# Reading a Binder's Grip on DNA Polymerase III Subunit Chi

The surface in question is a mixed patch on DNA polymerase III subunit chi, a bacterial protein. Part is helical, part is loop, and greasy, aromatic, and charged side chains all sit close together. A small helical binder covers it.

Target sequence: MKDIEVIFHHFENDDEKKQMNYVYRLIEKGYKKRFGNIYVHASTEEQAKLIDEKLWTFRQESFIPHCRLGNKNYNESITIGCESYPDANFDVIINLSDQPEDPALEPKKIHEIVPSSEEKRSLARLKWKSYKDLKCKISSHKVA

Starting binder sequence: MSKEEKEREKLRKKIYKLIDELEKVDNPEVKYKATYYRRGADKYPNFSAEELKVILSVLKNARKELQ

A model of the two together, with the target as the first chain:
């Protein structure tokens, strides 16, 4: 099984706008660096819709082509959805959901987004244990 | 129609005009950008003037790349 790298990005405060701007920049970086197919795993359909809309106008002169999961008319490297088991293979997963990703998807990298609330930090600790049991390469990054 | 709605309509018309122009060029990367922005057109009535200016900027820069 290929080595999977998991990076936990944890925030010190509950500024949702700052957190989402960080996510948009992470998506943009992944696109610009040509890391392959990227799945943005939103926690809800409402969040997936918001990310889809905001990426169109995220930054001046930003071009981040993307599509919604299940749209067979379009094949973009960035896909946004809220399903735990997407049909396509992805090289990078950006996980905003409450559950760890399935290692059978064999991504090269997983970005775990951890808001500051104790509830979310508790969920992140469970995810960490799950990835550790699967022998993923795990690191953390404090987002200022 | 309010001034803000008139500005947004003017910006959307500029966007569609640029998309029409760039979809016809013999440059695959520029054509791809134009067709991608056409696919998002159903969202544009809900975008602010600031958001529409971002889209217009991307399309104008793509046109500049042809020179």
């Amino acid at each position: 099984m290929k080595d999977i790298e998991v990076i936990f990005h944890h925030f010190e405060n509950d500024d949702e706008k700052k957190q989402m701007n960080y996510v948009y920049r992470l998506i943009e970086k992944g696109y610009k660096k040509r890391f392959g197919n990227i799945y943005v795993h939103a926690s809800t359909e409402e969040q997936a819709k918001l990310i889809d809309e905001k990426l169109w106008t995220f930054r001046q002169e930003s071009f981040i082509p993307h599509c919604r999961l299940g749209n067979k008319n379009y094949n973009e490297s960035i896909t946004i959805g809220c399903e735990s088991y997407p049909d396509a293979n992805f090289d990078v997963i950006i996980n905003l959901s409450d559950q760890p990703e399935d290692p059978a998807l064999e991504p090269k990298k997983i970005h775990e987004i951890v808001p500051s609330s104790e509830e979310k930090r508790s969920l992140a600790r469970l995810k960490w244990k799950s990835y550790k049991d699967l022998k993923c390469k795990i690191s953390s990054h404090k987002v200022a | 129609m309010s001034k803000e709605e008139k500005e947004r309509e003017k910006l959307r018309k500029k966007i569609y005009k640029l998309i029409d122009e760039l979809e016809k060029v013999d440059n695959p990367e520029v054509k791809y950008k134009a067709t991608y922005y056409r696919r998002g057109a159903d969202k544009y009535p809900n975008f602010s003037a600031e958001e529409l200016k971002v889209i217009l900027s991307v399309l104008k820069n793509a046109r500049k790349e042809l020179q």

On the target, Trp56, Phe63 and Pro65 offer greasy surface. Asp52, Glu53, Glu61 and Glu76 bring negative charge, and Lys54 brings positive charge. The starting binder meets them with helix 2 (Tyr32 to Lys43), a loop holding Phe47, and helix 3 (Glu51 to Asn61).

Everything here, structures and binding effects alike, is a structure model's reasonable guess; nothing was measured. Each mutant is compared with the parent sequence, the best design so far, and replaces it only if predicted to bind better.

## Helix 2 and the end of helix 3

In what direction, if any, would Y37G and G40L together move binding to the target?

Result: Y37G with G40L is predicted to move binding downward. Both positions are on the binder's helix 2, where Tyr37 lies against the target's Trp56 and Phe63 and Gly40 makes only slight contact with Trp56. The mutant's pose is uncertain. Losing the tyrosine ring may cost greasy contact, but the edits aren't separated.

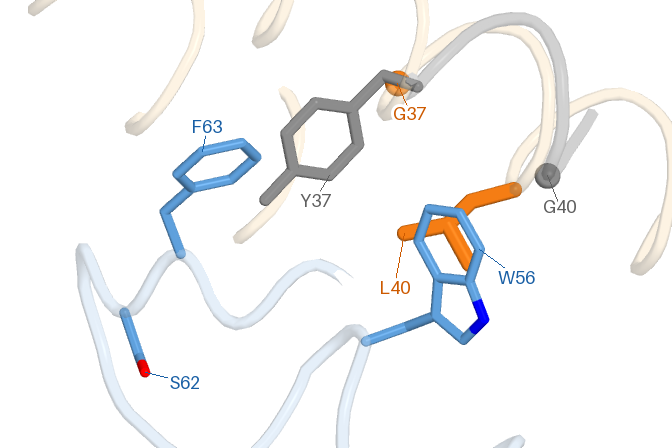
Y37G and G40L laid onto the earlier design's pose, with the old side chains gray, the new ones orange, and the target's Trp56, Ser62 and Phe63 blue. Dashes in these pictures mark polar contacts in a single prediction; the text goes by what most predictions agree on, which may be fewer bonds.

Evaluate the effect of V58K on the affinity of the binder for the target.

Result: V58K is predicted to increase affinity, and it is carried forward. On helix 3, the binder's Val58 only touches the target's Glu61. Lys58 instead hydrogen-bonds to Ser62 and to the backbone of Arg59 and Ser62, while resting on Gln60. A long, polar side chain probably suits this polar stretch better than a short greasy one.

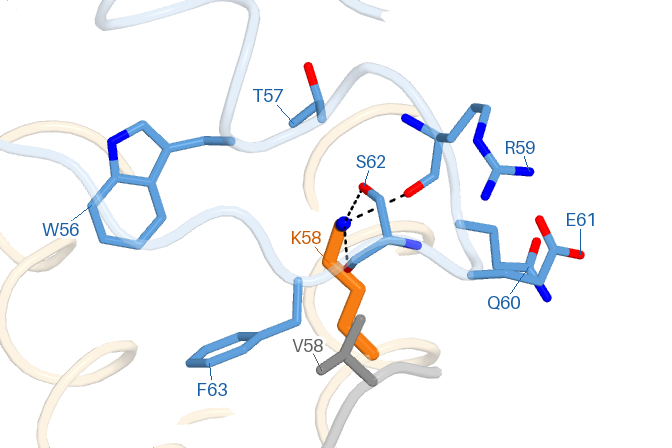
V58K beside the target's Arg59, Gln60, Glu61 and Ser62.

Is the pair Y32W and E51L a neutral change as far as binding goes?

Result: No, Y32W with E51L is predicted to be strongly detrimental. The binder's Tyr32, on helix 2, packs against the target's Phe63 and hydrogen-bonds to Glu76; Glu51, on helix 3, touches Thr57. The model can't place the mutant reliably. Tryptophan's extra bulk may fit poorly, though either edit could be to blame.

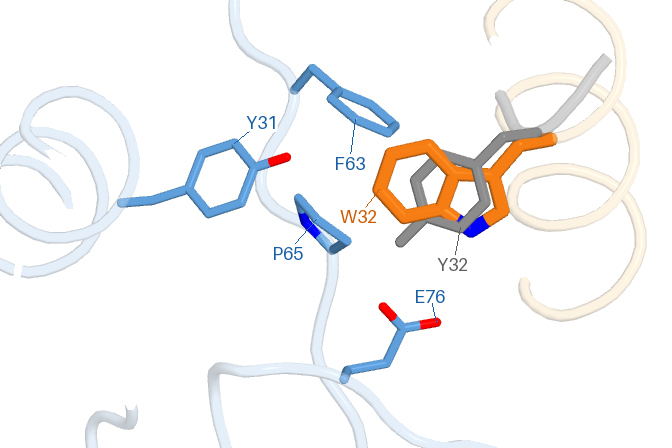
Y32W near the target's Phe63, Pro65 and Glu76.

## The loop and its helix 2 neighbors

Could you give a verdict on F47S: a help, a hindrance, or neither for binding the target?

Result: Neither, really; F47S is predicted to leave binding about where it was. The binder's loop residue Phe47 rests on the target's Trp56 and Thr57, and Ser47 has no lasting contact. Elsewhere, Tyr32 gains contact with Pro65 and Arg39 a hydrogen bond to the backbone of His66, which may offset the loss.

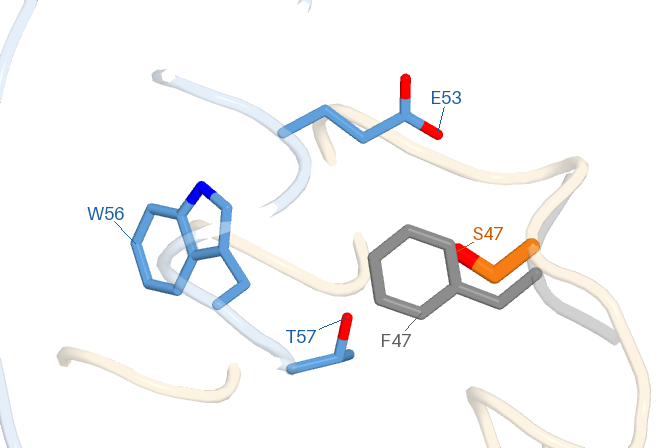
F47S near the target's Glu53, Trp56 and Thr57.

Estimate whether F47K plus N61E improves, impairs, or maintains binding.

Result: F47K with N61E likely impairs binding, and by a large margin. In the parent sequence, the binder's Phe47 covers the target's Trp56 and Thr57, while Asn61, on helix 3, hydrogen-bonds to the backbone of Gln60. The mutant's pose can't be trusted. Glu61 on the binder may also sit uneasily near the target's own Glu61, but the pair can't be split here.

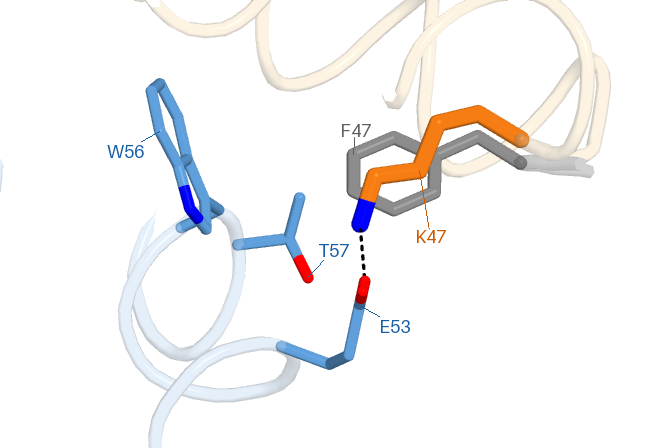
F47K near the target's Glu53, Trp56 and Thr57.

Which way would K33L and R39Q, made together, shift binding?

Result: Sharply downward, by prediction, for K33L with R39Q. Both are on the binder's helix 2. Lys33 lies along the target's Phe63, while Arg39 rests on Tyr74 and forms a salt bridge with Glu76. The new pose is unclear. Neutral glutamine can't keep that salt bridge, a plausible part of the loss.

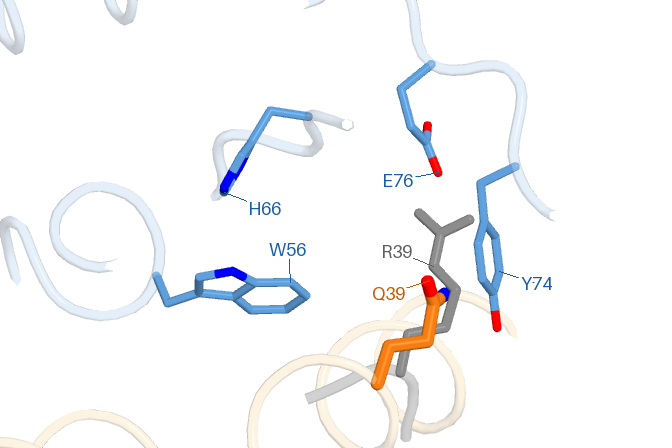
R39Q near the target's His66, Tyr74 and Glu76.

What does Y32E do to the binder's affinity for the target?

Result: Y32E has no discernible effect on predicted affinity. The binder's Tyr32 gives up its contact with the target's Phe63 and its hydrogen bond to Glu76, and Glu32 finds no stable partner. Putting a negative charge near Glu76 looks unhelpful, but Arg39 gains a hydrogen bond to the backbone of His66 that may compensate.

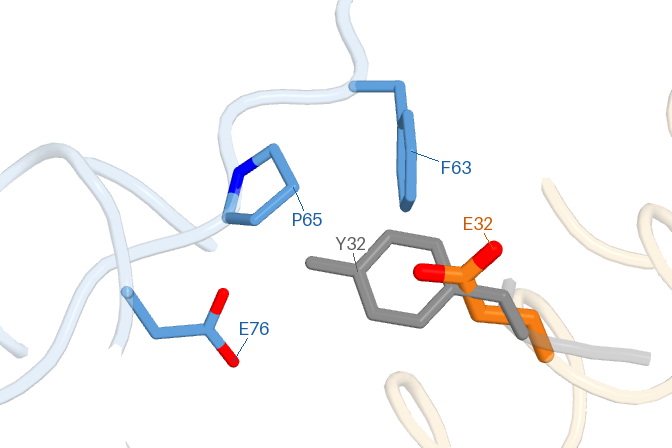
Y32E near the target's Phe63, Pro65 and Glu76.

Is F47K, on its own, neutral for binding?

Result: No, F47K is predicted to be strongly detrimental even alone. The binder's Phe47 sits over the target's Trp56 and Thr57, and with lysine the model no longer settles on a dependable pose. Since F47S is tolerated, the trouble may be lysine's charge and length rather than simply the missing ring.

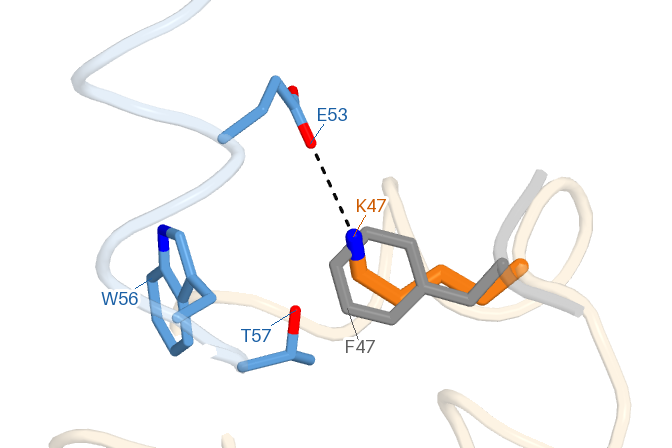
F47K, as a single edit, near the target's Glu53, Trp56 and Thr57.

## Helix 3 over Trp56, helix 2 by Glu76

Would I55R be a help, a hindrance, or neither?

Result: A hindrance, and a large one by prediction, is the verdict on I55R. The binder's Ile55 faces the target from helix 3, against Trp56 and Thr57. The arginine mutant has no reliable pose. A charged side chain is probably a poor substitute for a greasy one in this contact.

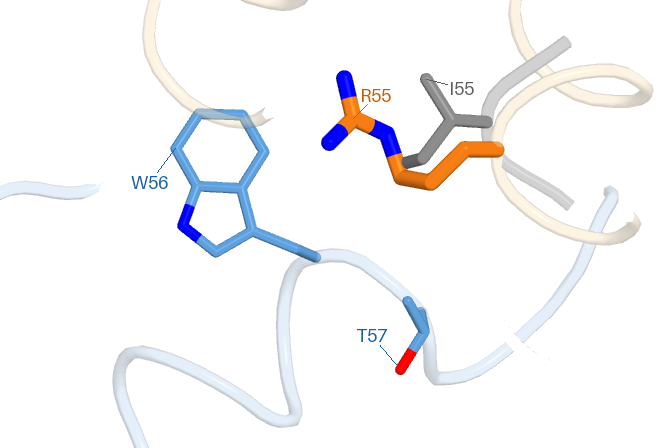
I55R near the target's Trp56 and Thr57.

Do R39Q and N61W together improve, impair, or maintain binding?

Result: R39Q with N61W likely impairs binding. On the binder's helix 2, Gln39 still rests on the target's Tyr74 but loses Arg39's salt bridge with Glu76. On helix 3, Trp61 trades Asn61's hydrogen bond to the backbone of Gln60 for contact with Glu61. The lost charge pairing may matter, though the edits are tested only as a pair.

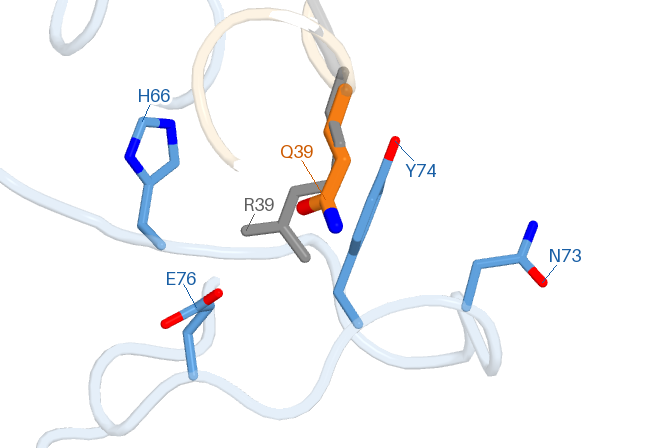
R39Q near the target's His66, Tyr74 and Glu76.

## The loop, the helix 2 core and position 51

In what direction would Y44K with F47N move binding?

Result: Far downward, by prediction, for Y44K with F47N. Both sit in the binder's loop, where Tyr44 just grazes the target's Trp56 and Phe47 covers Trp56 and Thr57. The mutant has no trustworthy pose. Replacing two aromatic rings with polar side chains may weaken the greasy contact here.

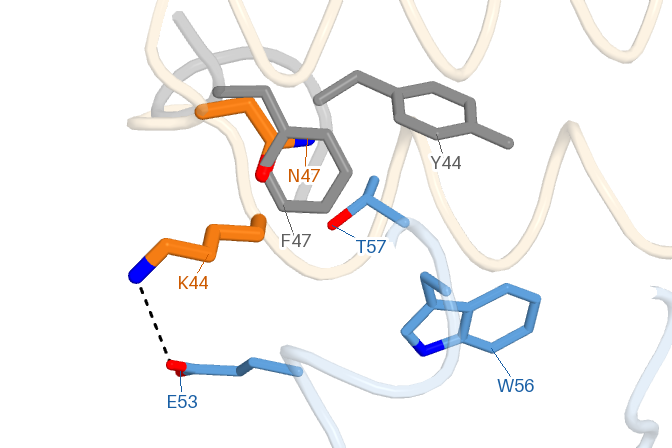
Y44K and F47N near the target's Glu53, Trp56 and Thr57.

Evaluate the effect of Y36H and E51L on the binder's affinity.

Result: Y36H with E51L is predicted to increase affinity, and both are carried forward. On helix 2, His36 keeps the binder's contact with the target's Trp56 and Phe63 but loses Tyr36's reach to Pro65 and its hydrogen bonds at His66. Leu51, on helix 3, still touches Thr57. Tyr37 gains a hydrogen bond to the backbone of Ser62. These contacts don't clearly explain the gain, or which edit earns it.

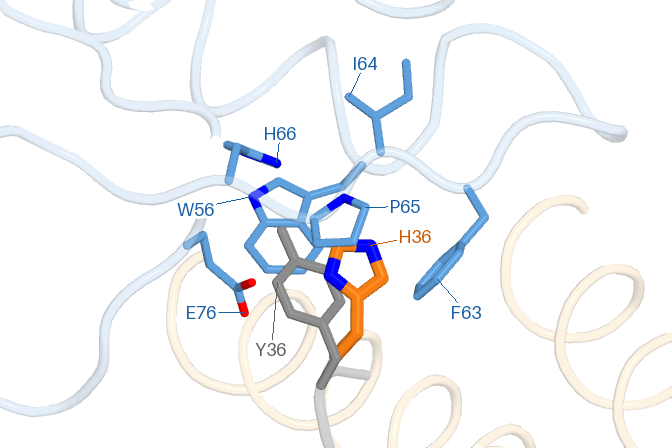
Y36H near the target's Trp56, Phe63, Pro65 and His66.

Is the pair K58I and K60E neutral for binding?

Result: No, K58I with K60E is predicted to be strongly detrimental. On helix 3, the binder's Lys58 hydrogen-bonds to the target's Ser62 and to the backbone of Arg59 and Ser62; Lys60 has no lasting contact. The mutant's pose is unreliable. Isoleucine's side chain can't form those hydrogen bonds, a likely contributor.

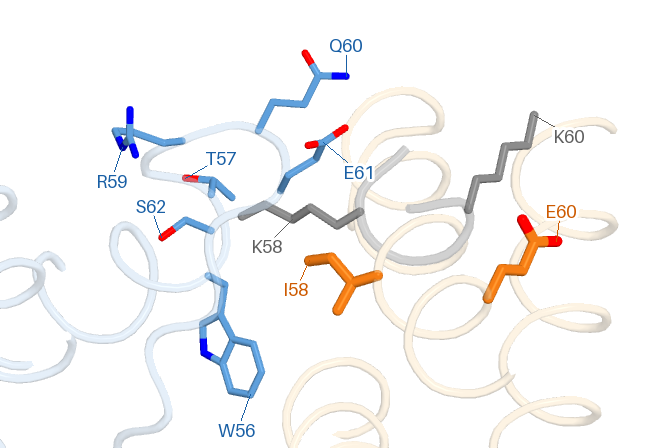
K58I and K60E near the target's Arg59, Gln60, Glu61 and Ser62.

What is the verdict on Y37A with L51E: help, hindrance, or neither?

Result: A help, by prediction, is Y37A with L51E, and both are carried forward. On helix 2, Ala37 keeps only a light touch on the target's Trp56, giving up Tyr37's contact with Phe63 and its hydrogen bond to the backbone of Ser62. On helix 3, Glu51 returns, forming a salt bridge with Lys54 despite Glu53 nearby. That charge pairing may help, but the edits' shares are unknown. His36 also gains a hydrogen bond to Trp56.

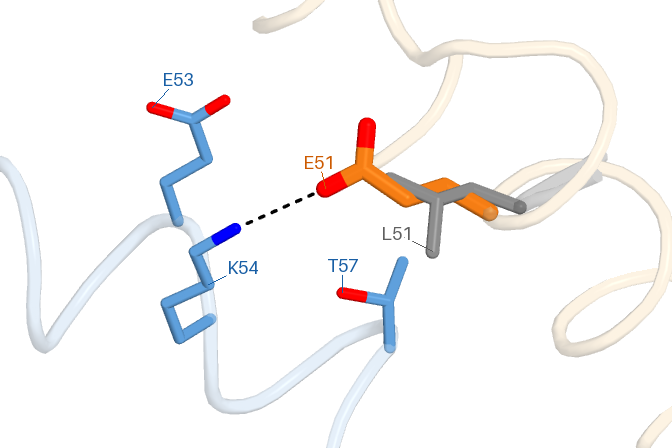
L51E near the target's Glu53, Lys54 and Thr57.

Estimate what Y44H and F47M together do to binding.

Result: Y44H with F47M likely impairs binding severely. In the current parent sequence, the binder's Tyr44 hydrogen-bonds to the target's Asp52 and to the backbone of Glu53, and lies against Trp56. Phe47 touches Glu53 and Thr57. The mutant's pose is doubtful. The smaller histidine may not span the same contacts, but Met47 could share the blame.

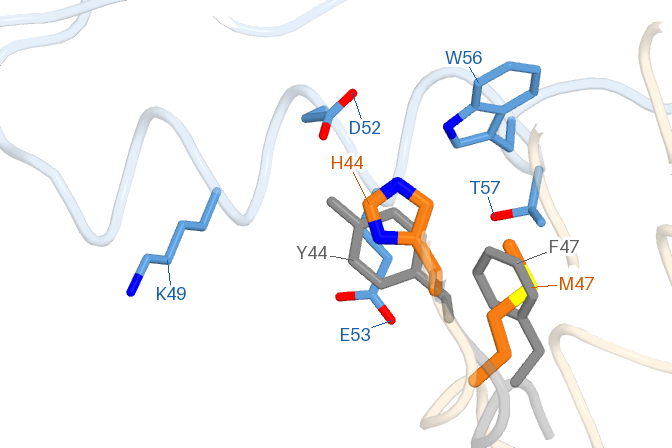
Y44H and F47M near the target's Asp52, Glu53, Trp56 and Thr57.

## Charge pairs and the helix 3 edge

Which way do R39K and E51M push binding?

Result: Strongly downward, by prediction, for R39K with E51M. On helix 2, the binder's Arg39 pairs with the target's Glu76 and rests on Tyr74; on helix 3, Glu51 pairs with Lys54. No clear pose emerges. Lys39 keeps the positive charge, but uncharged Met51 can't hold a salt bridge, which may account for some of the loss.

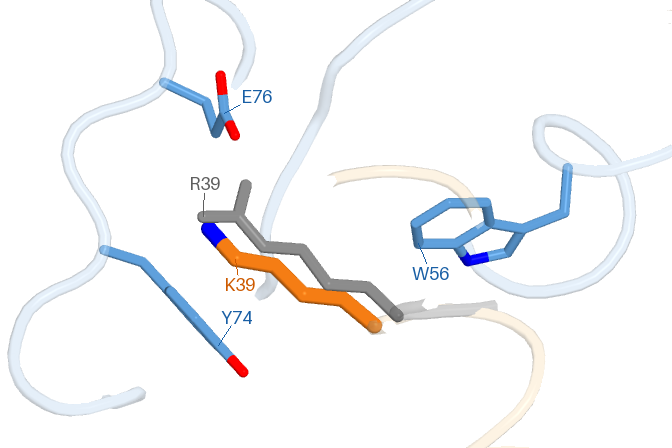
R39K near the target's Trp56, Tyr74 and Glu76.

How would V54L and K58R together affect affinity?

Result: V54L with K58R is predicted to decrease affinity. Both lie on the binder's helix 3. Leu54 keeps Val54's contacts with the target's Thr57 and Gln60, and Arg58 hydrogen-bonds to the backbone of Trp56, Arg59 and Ser62, though not to Ser62's side chain. The contacts look at least as rich as before, so they don't explain the drop.

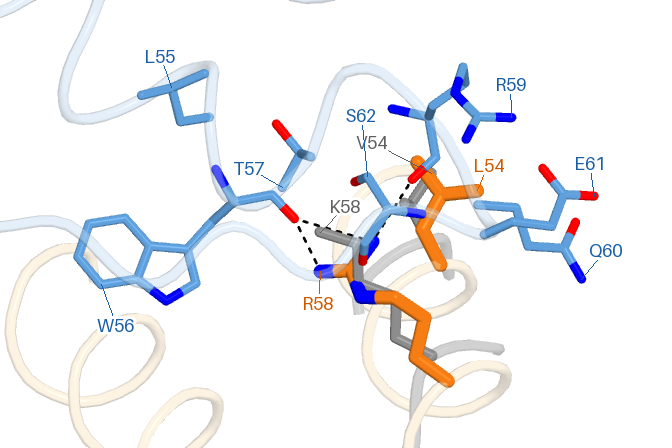
V54L and K58R near the target's Trp56, Thr57, Gln60 and Ser62.

## What this target wants from a binder

The best design carries Y36H, Y37A and V58K, with Glu51 back as it was at the start. It is predicted to bind far better than the starting binder.

Final binder sequence: MSKEEKEREKLRKKIYKLIDELEKVDNPEVKYKATHARRGADKYPNFSAEELKVILSKLKNARKELQ

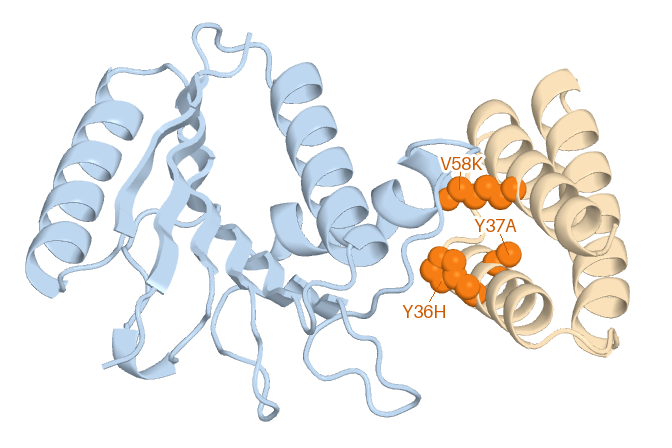
The whole final complex, with the target pale blue, the binder pale orange, and the side chains that differ from the start shown as orange spheres.

The predictions favor a long, polar, positively charged side chain at binder position 58, where lysine reaches the target's Ser62 and nearby backbone. Arginine is less certain, having been tried only alongside V54L. At 55, they favor a greasy residue against Thr57 and advise against arginine.

At 39, arginine facing Glu76 and Tyr74 looks worth keeping: every mutant that changes it scores worse, though always with a second edit. Glu51, opposite Lys54, also sits in the best design, but leucine there was part of an improved pair, so its value is less settled.

In the loop, keep Tyr44 near Asp52 and Glu53, with the caution that it was changed only together with Phe47. At 47, phenylalanine is a sound default and serine is tolerated, but lysine is best avoided. Position 32 accepts glutamate without apparent cost, so tyrosine isn't essential there. Histidine at 36 and alanine at 37 belong to the best design, but each arrived with a partner edit, so neither has proven its worth alone.